A tyrosine on one of the target's helices marked the edge of the binding site, beside a strand that paired with the binder's first strand. The target was PTS sugar transporter subunit IIA from Lactobacillus, and the binder was a 77-residue minibinder. All structures and binding effects described here were computed, and none was measured.

Target sequence: MDNFLIVSHGEYAKATLASCEMIAGKLSNVKAIAFKQTMNQDDLLDEIAQTAESFEQVPTIIVDIAGGTPANAALRYYCGYCWRHSSECCITLPTDSS

Starting binder: SVTNAIIRPDRVITITFRDDRIIIRVYDPRSGRLIEEVTLPPDAGFREIVDKLKEISGEGSEAALLLLLRELLIKNQ

Computed backbone of the complex, before any changes:
Amino acid sequence: MDNFLIVSHGEYAKATLASCEMIAGKLSNVKAIAFKQTMNQDDLLDEIAQTAESFEQVPTIIVDIAGGTPANAALRYYCGYCWRHSSECCITLPTDSS
Amino acid sequence: SVTNAIIRPDRVITITFRDDRIIIRVYDPRSGRLIEEVTLPPDAGFREIVDKLKEISGEGSEAALLLLLRELLIKNQ
Repeated sequence: MDNFLIVSHGEYAKATLASCEMIAGKLSNVKAIAFKQTMNQDDLLDEIAQTAESFEQVPTIIVDIAGGTPANAALRYYCGYCWRHSSECCITLPTDSS
Repeated sequence: SVTNAIIRPDRVITITFRDDRIIIRVYDPRSGRLIEEVTLPPDAGFREIVDKLKEISGEGSEAALLLLLRELLIKNQ
């Protein structure tokens, strides 16, 4: 079963996961992170990396807005992960919103 | 419109929900190139979207989770 990390602006991801768990039961393969106004992208990247270590395999990261800070932090996490496991990995997120 | 993203080491998948359609795009994260784009009717259900994502990318479980979360939010509005 794949592991998922959901990252959103504000508490959206955490609240949504909690609602899903009320209906579907505990989802042990899913975790959520809130991007708060007090955080910068580096803070979020650190939280993503720390939370991802709790999974036995690298998670799939789902973000609420494709061009936002959570998306960029997720790409940076994968770029760092790929660099540690491969010397040639650099990920660029497309900015198309339409 | 709202665009969610599924981000993996080898590809980025975006799902855009517009009034007139649902747009699924697959990007190569290294180059930023659009690999594939598919549209669905705006009233496409959870299973239709999951089935299309499986055809495009072989991804079943990520798409299902994302759409389950969105379905719950849509139905609760």

Each variant was compared with the template, the best design up to that point. All mutations were in the binder, and the residues they contacted belong to the target.

## Variant 1

Arginine 8 to lysine was paired with aspartate 28 to glutamate. Arg8, in the first strand, lay against target Thr60, while the loop residue Asp28 had no stable partner. The variant was annotated as preserving predicted affinity, and the template stayed. Lys8 still met Thr60 and Glu28 only grazed Ile91, consistent with two exchanges that conserved charge.

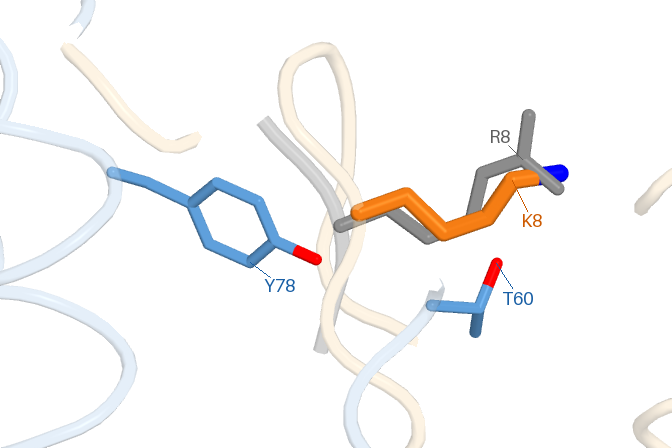
Arginine 8 to lysine near Thr60 and Tyr78, with the old side chain gray, the new one orange and target residues blue. Each close-up shows one of several predicted models, with close polar atoms joined by dashes; the text follows the consensus of the predictions, so the two can differ.

## Variant 2

Threonine 3 to valine accompanied isoleucine 7 to valine. The loop residue Thr3 shared a backbone hydrogen bond with target Ala66. Ile7, in the first strand, paired with Ile61 and nestled among Val63, Ala71, Leu75 and Tyr78. Our model estimated that the mutations diminished binding. No reliable complex emerged, although the shorter Val7 may have underfilled this hydrophobic pocket.

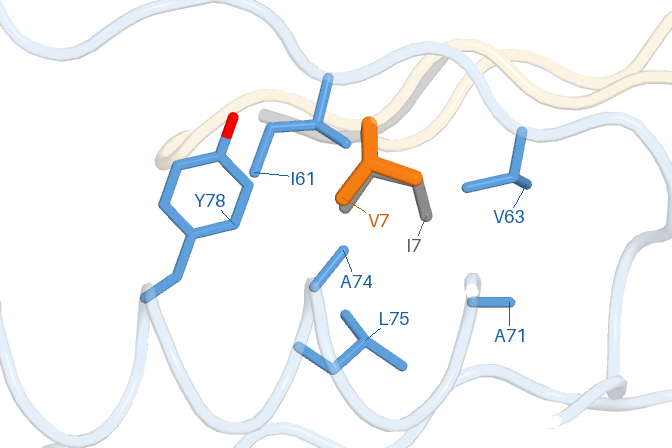
Isoleucine 7 to valine, with target Val63, Ala71, Leu75 and Tyr78.

## Variant 3

Isoleucine 7 to tyrosine altered the same pocket residue, and arginine 18 to proline a second-strand position without lasting contacts. Here the pair lowered predicted binding. The binder could not be placed with confidence. Tyrosine may have been too bulky, or proline, which lacks a backbone amide hydrogen, may have disrupted the sheet.

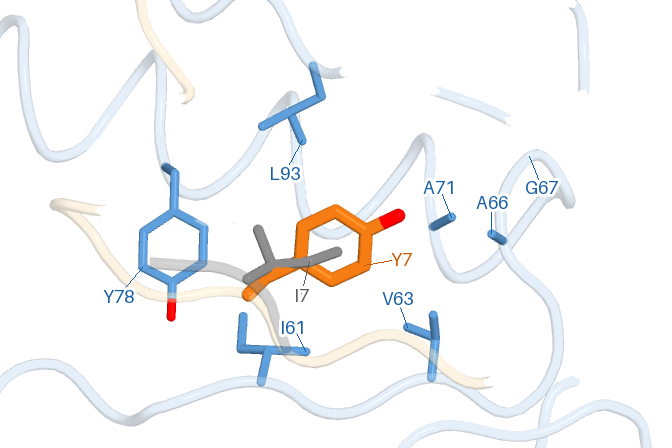
Isoleucine 7 to tyrosine, with target Ile61, Val63, Ala71 and Tyr78.

## Variant 4

Alanine 5 to glycine came with leucine 66 to glycine. Ala5, in the first strand, paired with target Val63 and touched Ala66; Leu66, in the second helix, rested on Ile62. Modelled recognition of the target was poorer than in the template. The binding geometry was uncertain, but glycine removes side-chain packing and could have loosened both strand and helix.

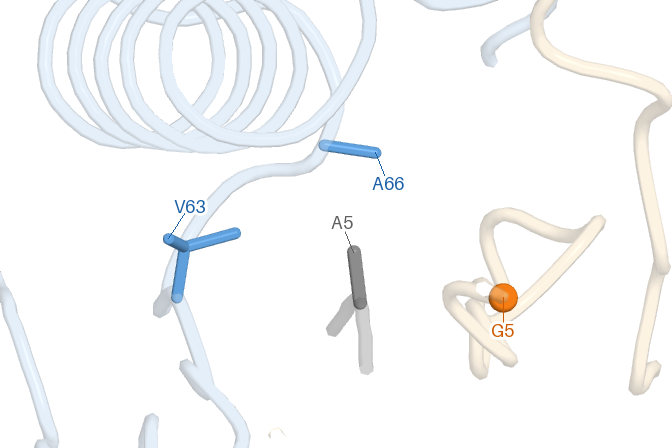
Alanine 5 to glycine, with target Val63 and Ala66.

## Variant 5

Asparagine 4 to proline and glycine 32 to tryptophan changed two loops. Asn4 had hydrogen-bonded to the backbone of target Asp64, and Gly32 had scarcely reached Thr92. With both applied, predicted binding went up, and this variant became the template.

Trp32 lay against Leu75, Thr92 and Pro94 and hydrogen-bonded to Thr92, whereas Pro4 made only light contact. The indole, offering a broad nonpolar face and a hydrogen-bond donor, was the likelier contributor, though proline may have stiffened its loop.

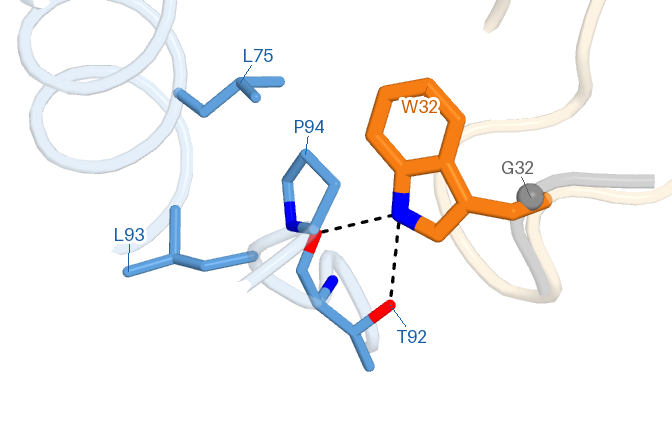
Glycine 32 to tryptophan, with target Leu75, Thr92 and Pro94.

## Variant 6

Alanine 5 to valine was combined with proline 29 to alanine. Their backbones had bonded to target Val63 and, from a loop, Thr92, respectively. The variant was classed as lowering predicted affinity. Both pairings survived and Val5 added packing with Val63, but binder Ile7 lost Ala71 and Trp32 lost one bond to Thr92. A more flexible loop or a crowded strand could have been responsible.

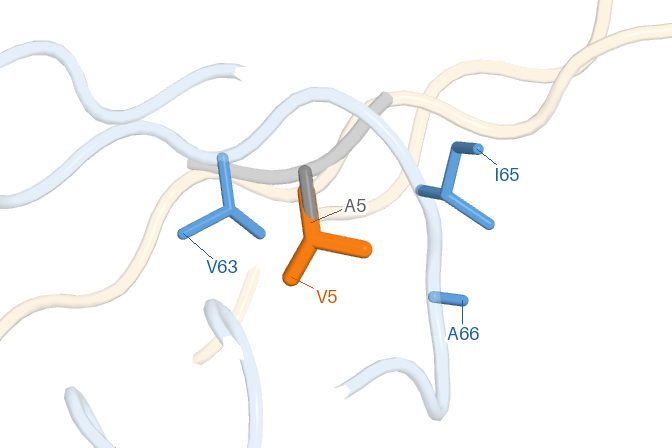
Alanine 5 to valine, with target Val63, Ile65 and Ala66.

## Variant 7

Leucine 68 to phenylalanine and leucine 72 to methionine replaced second-helix residues that lacked persistent contacts. Our model estimated essentially no change in binding, and neither was kept. Phe68 brushed target Thr16 and Met72 met Tyr12, contacts perhaps too peripheral to matter.

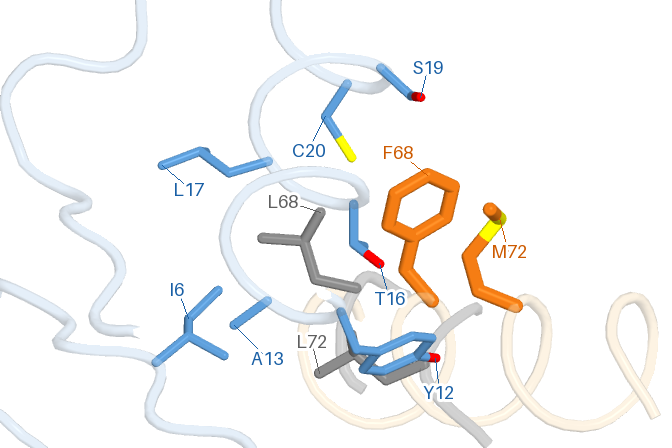
Leucine 68 to phenylalanine and leucine 72 to methionine, with target Tyr12, Thr16 and Cys20.

## Variant 8

Alanine 5 to glutamine, opposite target Val63, was joined by glutamate 62 to leucine, where the second helix touched Phe4. Here predicted binding held about steady, leaving the template in place. Gln5 kept the strand pairing and leaned on Val63 and Ala66, while Leu62 lost Phe4. Position 5 apparently had room for a longer, flexible side chain.

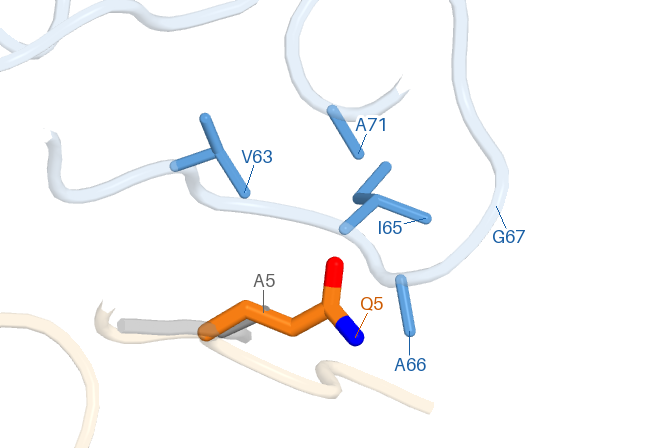
Alanine 5 to glutamine, with target Val63, Ala66 and Ala71.

## Variant 9

Leucine 68 to tyrosine and leucine 69 to glutamate affected helix positions that had no regular partner in this template. Computed recognition roughly equalled that of the template, which was retained. Tyr68 settled against target Tyr12 and Glu69 skimmed it, again suggesting little to gain from this side of the helix.

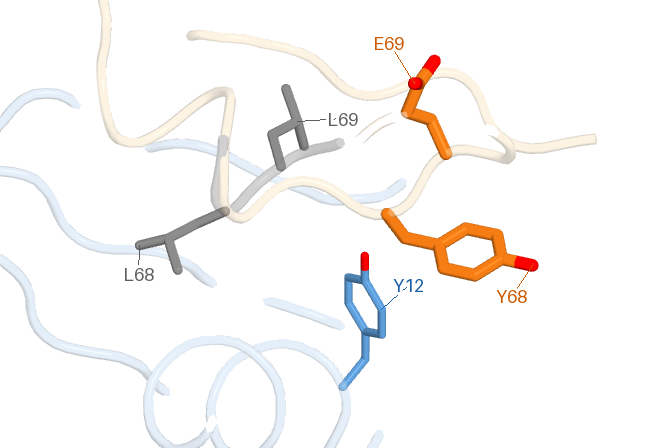
Leucine 68 to tyrosine and leucine 69 to glutamate, with target Tyr12.

## Variant 10

Glutamate 62 to glutamine and arginine 70 to leucine both fell in the second helix. Glu62 had touched target Phe4, and Arg70 had made no sustained contact. With these applied, predicted binding rose sharply, and the variant became the template.

Gln62 kept Phe4 and hydrogen-bonded to Asn29, while Leu70 packed against Tyr12 and Asp64. Binder Leu66 now engaged Phe4 and Ile62, and Leu73 reached Tyr12. Replacing two charged side chains probably let the helix seat more closely on this largely nonpolar surface, though their contributions were not separated.

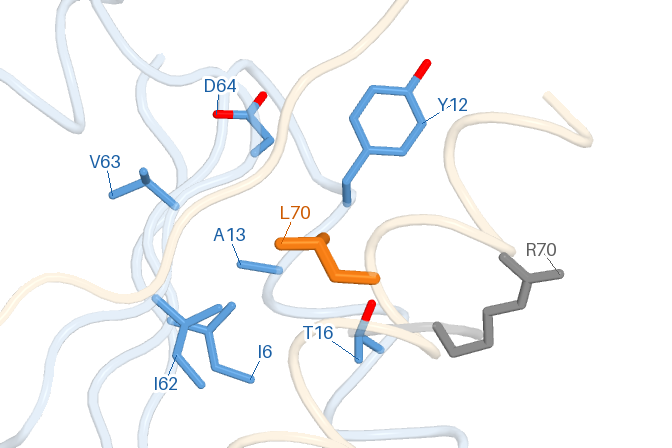
Arginine 70 to leucine, with target Tyr12, Ile62 and Asp64 and the old binder overlaid on the new pose.

## Variant 11

Tryptophan 32 to glycine removed the ring lying on target Leu75, Thr92 and Pro94, and leucine 72 to lysine changed a noncontacting helix position. Predicted recognition was poorer than in the template. Neither new residue engaged the target, and binder Pro29 and Arg30 lost their links to Thr92 and Cys90, respectively. This suggested that tryptophan had anchored the whole loop.

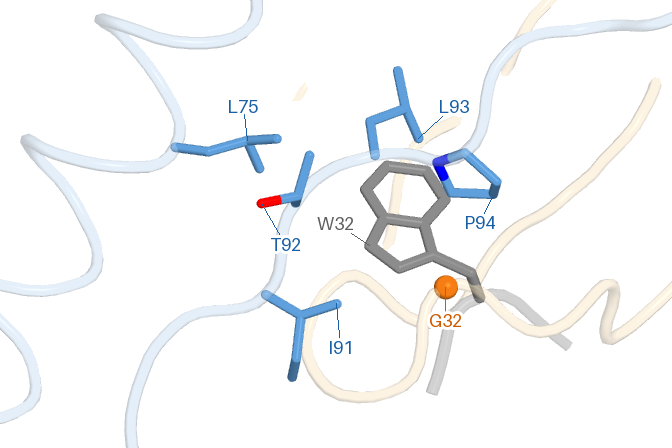
Tryptophan 32 to glycine, with target Leu75, Thr92 and Pro94.

## Variant 12

Proline 29 to methionine was paired with lysine 75 to methionine. Pro29 had touched target Ile91 and bonded to Thr92, while the helical Lys75 had no stable partner. The variant was annotated as strongly lowering predicted affinity. Met29 contacted Leu75, Tyr78 and Ile91 but gave up the Thr92 bonds, and binder Ile7 lost Ala74 and Leu75. With Met75 still unengaged, intrusion of Met29 on the Ile7 pocket was a plausible cause.

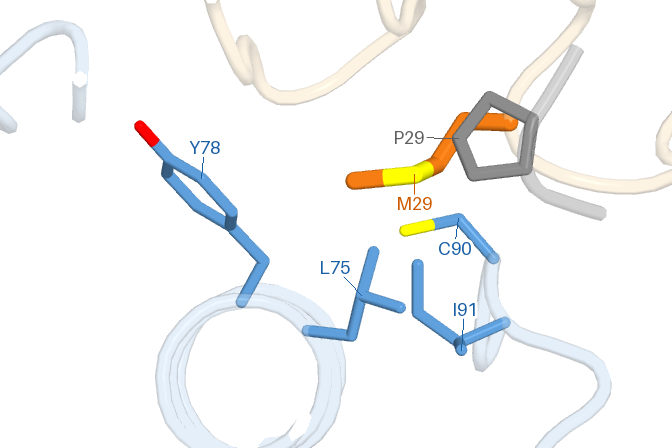
Proline 29 to methionine, with target Leu75, Tyr78 and Ile91.

## Variant 13

Isoleucine 6 to methionine came with leucine 70 to lysine. Ile6, in the first strand, had grazed target Thr60 through Ile62, and Leu70 had rested on Tyr12 and Asp64. Our model estimated greatly diminished binding. Met6 gained packing with Thr60 and Ile62, but Lys70 only brushed Tyr12 and Thr16, and binder Gln62 lost its bond to Asn29. Restoring a charge at position 70 probably unseated the helix.

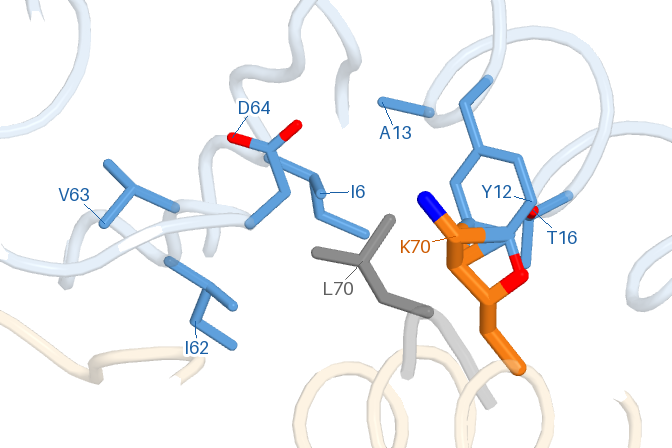
Leucine 70 to lysine, with target Tyr12, Thr16 and Asp64.

## Variant 14

Proline 4 to asparagine accompanied leucine 66 to valine. Pro4 had lain against target Asp64, and Leu66 against Phe4, Val30 and Ile62. Here the mutations lowered predicted binding substantially. Asn4 recovered its bond to Asp64, but Val66 reached only Phe4 and the binder shifted. Valine may have been too short to span the patch.

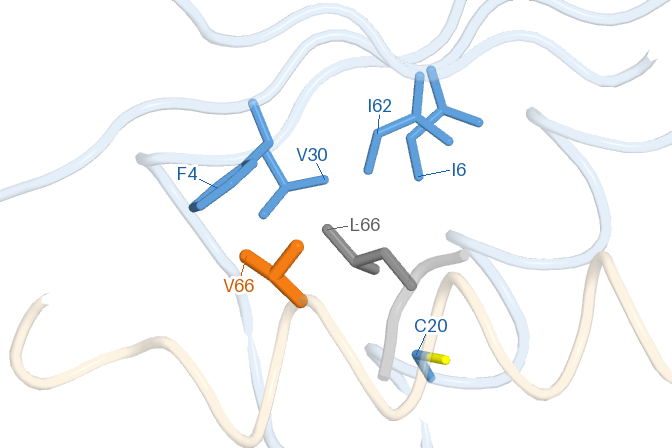
Leucine 66 to valine, with target Phe4, Val30 and Ile62.

## Variant 15

Proline 4 to leucine and leucine 66 to isoleucine altered the same contacts with target Asp64 and the Phe4 patch. Modelled recognition was far poorer than in the template. Both new residues kept their partners, so direct contacts did not explain the drop. Binder Ala63 and Leu67 lost Phe4 and Ile62, respectively, hinting that isoleucine's branching disturbed the helix; losing proline's rigidity may also have mattered.

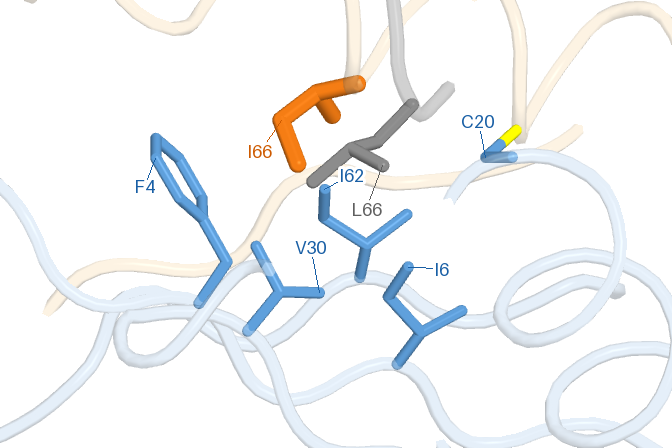
Leucine 66 to isoleucine, with target Phe4, Val30 and Ile62.

## Variant 16

Arginine 30 to lysine was combined with leucine 66 to alanine. The loop residue Arg30 had touched target Cys90 and Ile91, and Leu66 had covered the Phe4 patch. With both applied, predicted binding fell steeply. Lys30 formed a salt bridge with Glu88, but binder Pro29 and Trp32 each lost a bond to Thr92, and Ala66 merely grazed Ile6. Lost hydrophobic packing likely outweighed the new charge pair.

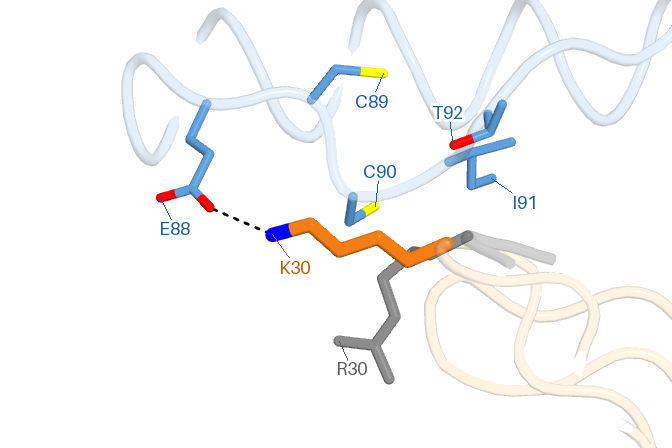
Arginine 30 to lysine, with target Glu88, Cys90, Ile91 and Thr92.

## Variant 17

Arginine 8 to lysine was joined by glutamine 77 to glutamate. Arg8 had hydrogen-bonded to target Thr60, and the terminal Gln77 had touched Tyr12. The variant was annotated as preserving predicted affinity and was not adopted. Glu77 kept Tyr12, while Lys8 lost the Thr60 bond and binder Glu59 gained one, possibly in compensation.

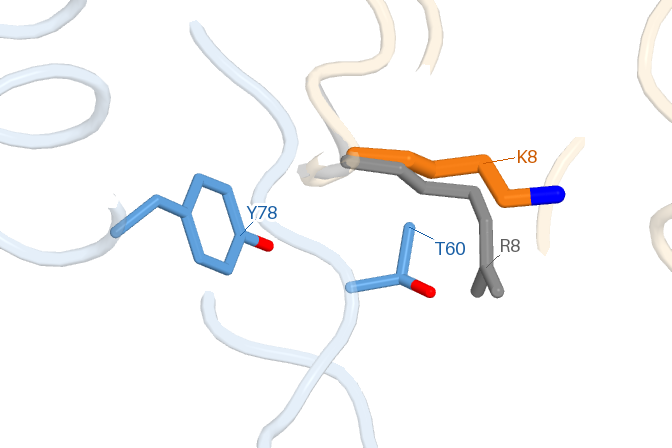
Arginine 8 to lysine, with target Thr60 and Tyr78.

## The best design

Variant 10 was the best overall, with predicted binding far above that of the starting design and a confidently modelled interface. It carried asparagine 4 to proline, glycine 32 to tryptophan, glutamate 62 to glutamine and arginine 70 to leucine.

Final binder: SVTPAIIRPDRVITITFRDDRIIIRVYDPRSWRLIEEVTLPPDAGFREIVDKLKEISGEGSQAALLLLLLELLIKNQ

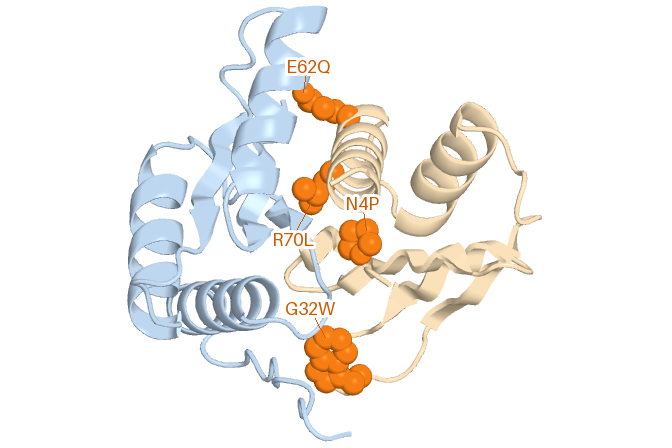
The final complex, with the target pale blue, the binder pale orange and side chains differing from the start as orange spheres.

## What the predictions favored

The predictions favored three binder elements, although paired mutations left each residue's role an inference. The first was backbone pairing through Thr3, Ala5 and Ile7, with proline at position 4 and isoleucine filling the pocket beside target Tyr78. The second was a loop held against target Thr92 by a rigid Pro29 and a large, hydrogen-bonding Trp32. The third was a nonpolar helix face, with Leu66 on target Phe4, Val30 and Ile62, Leu70 on Tyr12, and a neutral Gln62 reaching Asn29.

The predictions disfavored variants that shortened or reshaped Leu66, put a positive charge at position 70, resized Ile7, or replaced Pro4, Pro29 or Trp32. Binder positions 8, 28, 68, 69 and 77 tolerated the substitutions tried but offered no predicted gain.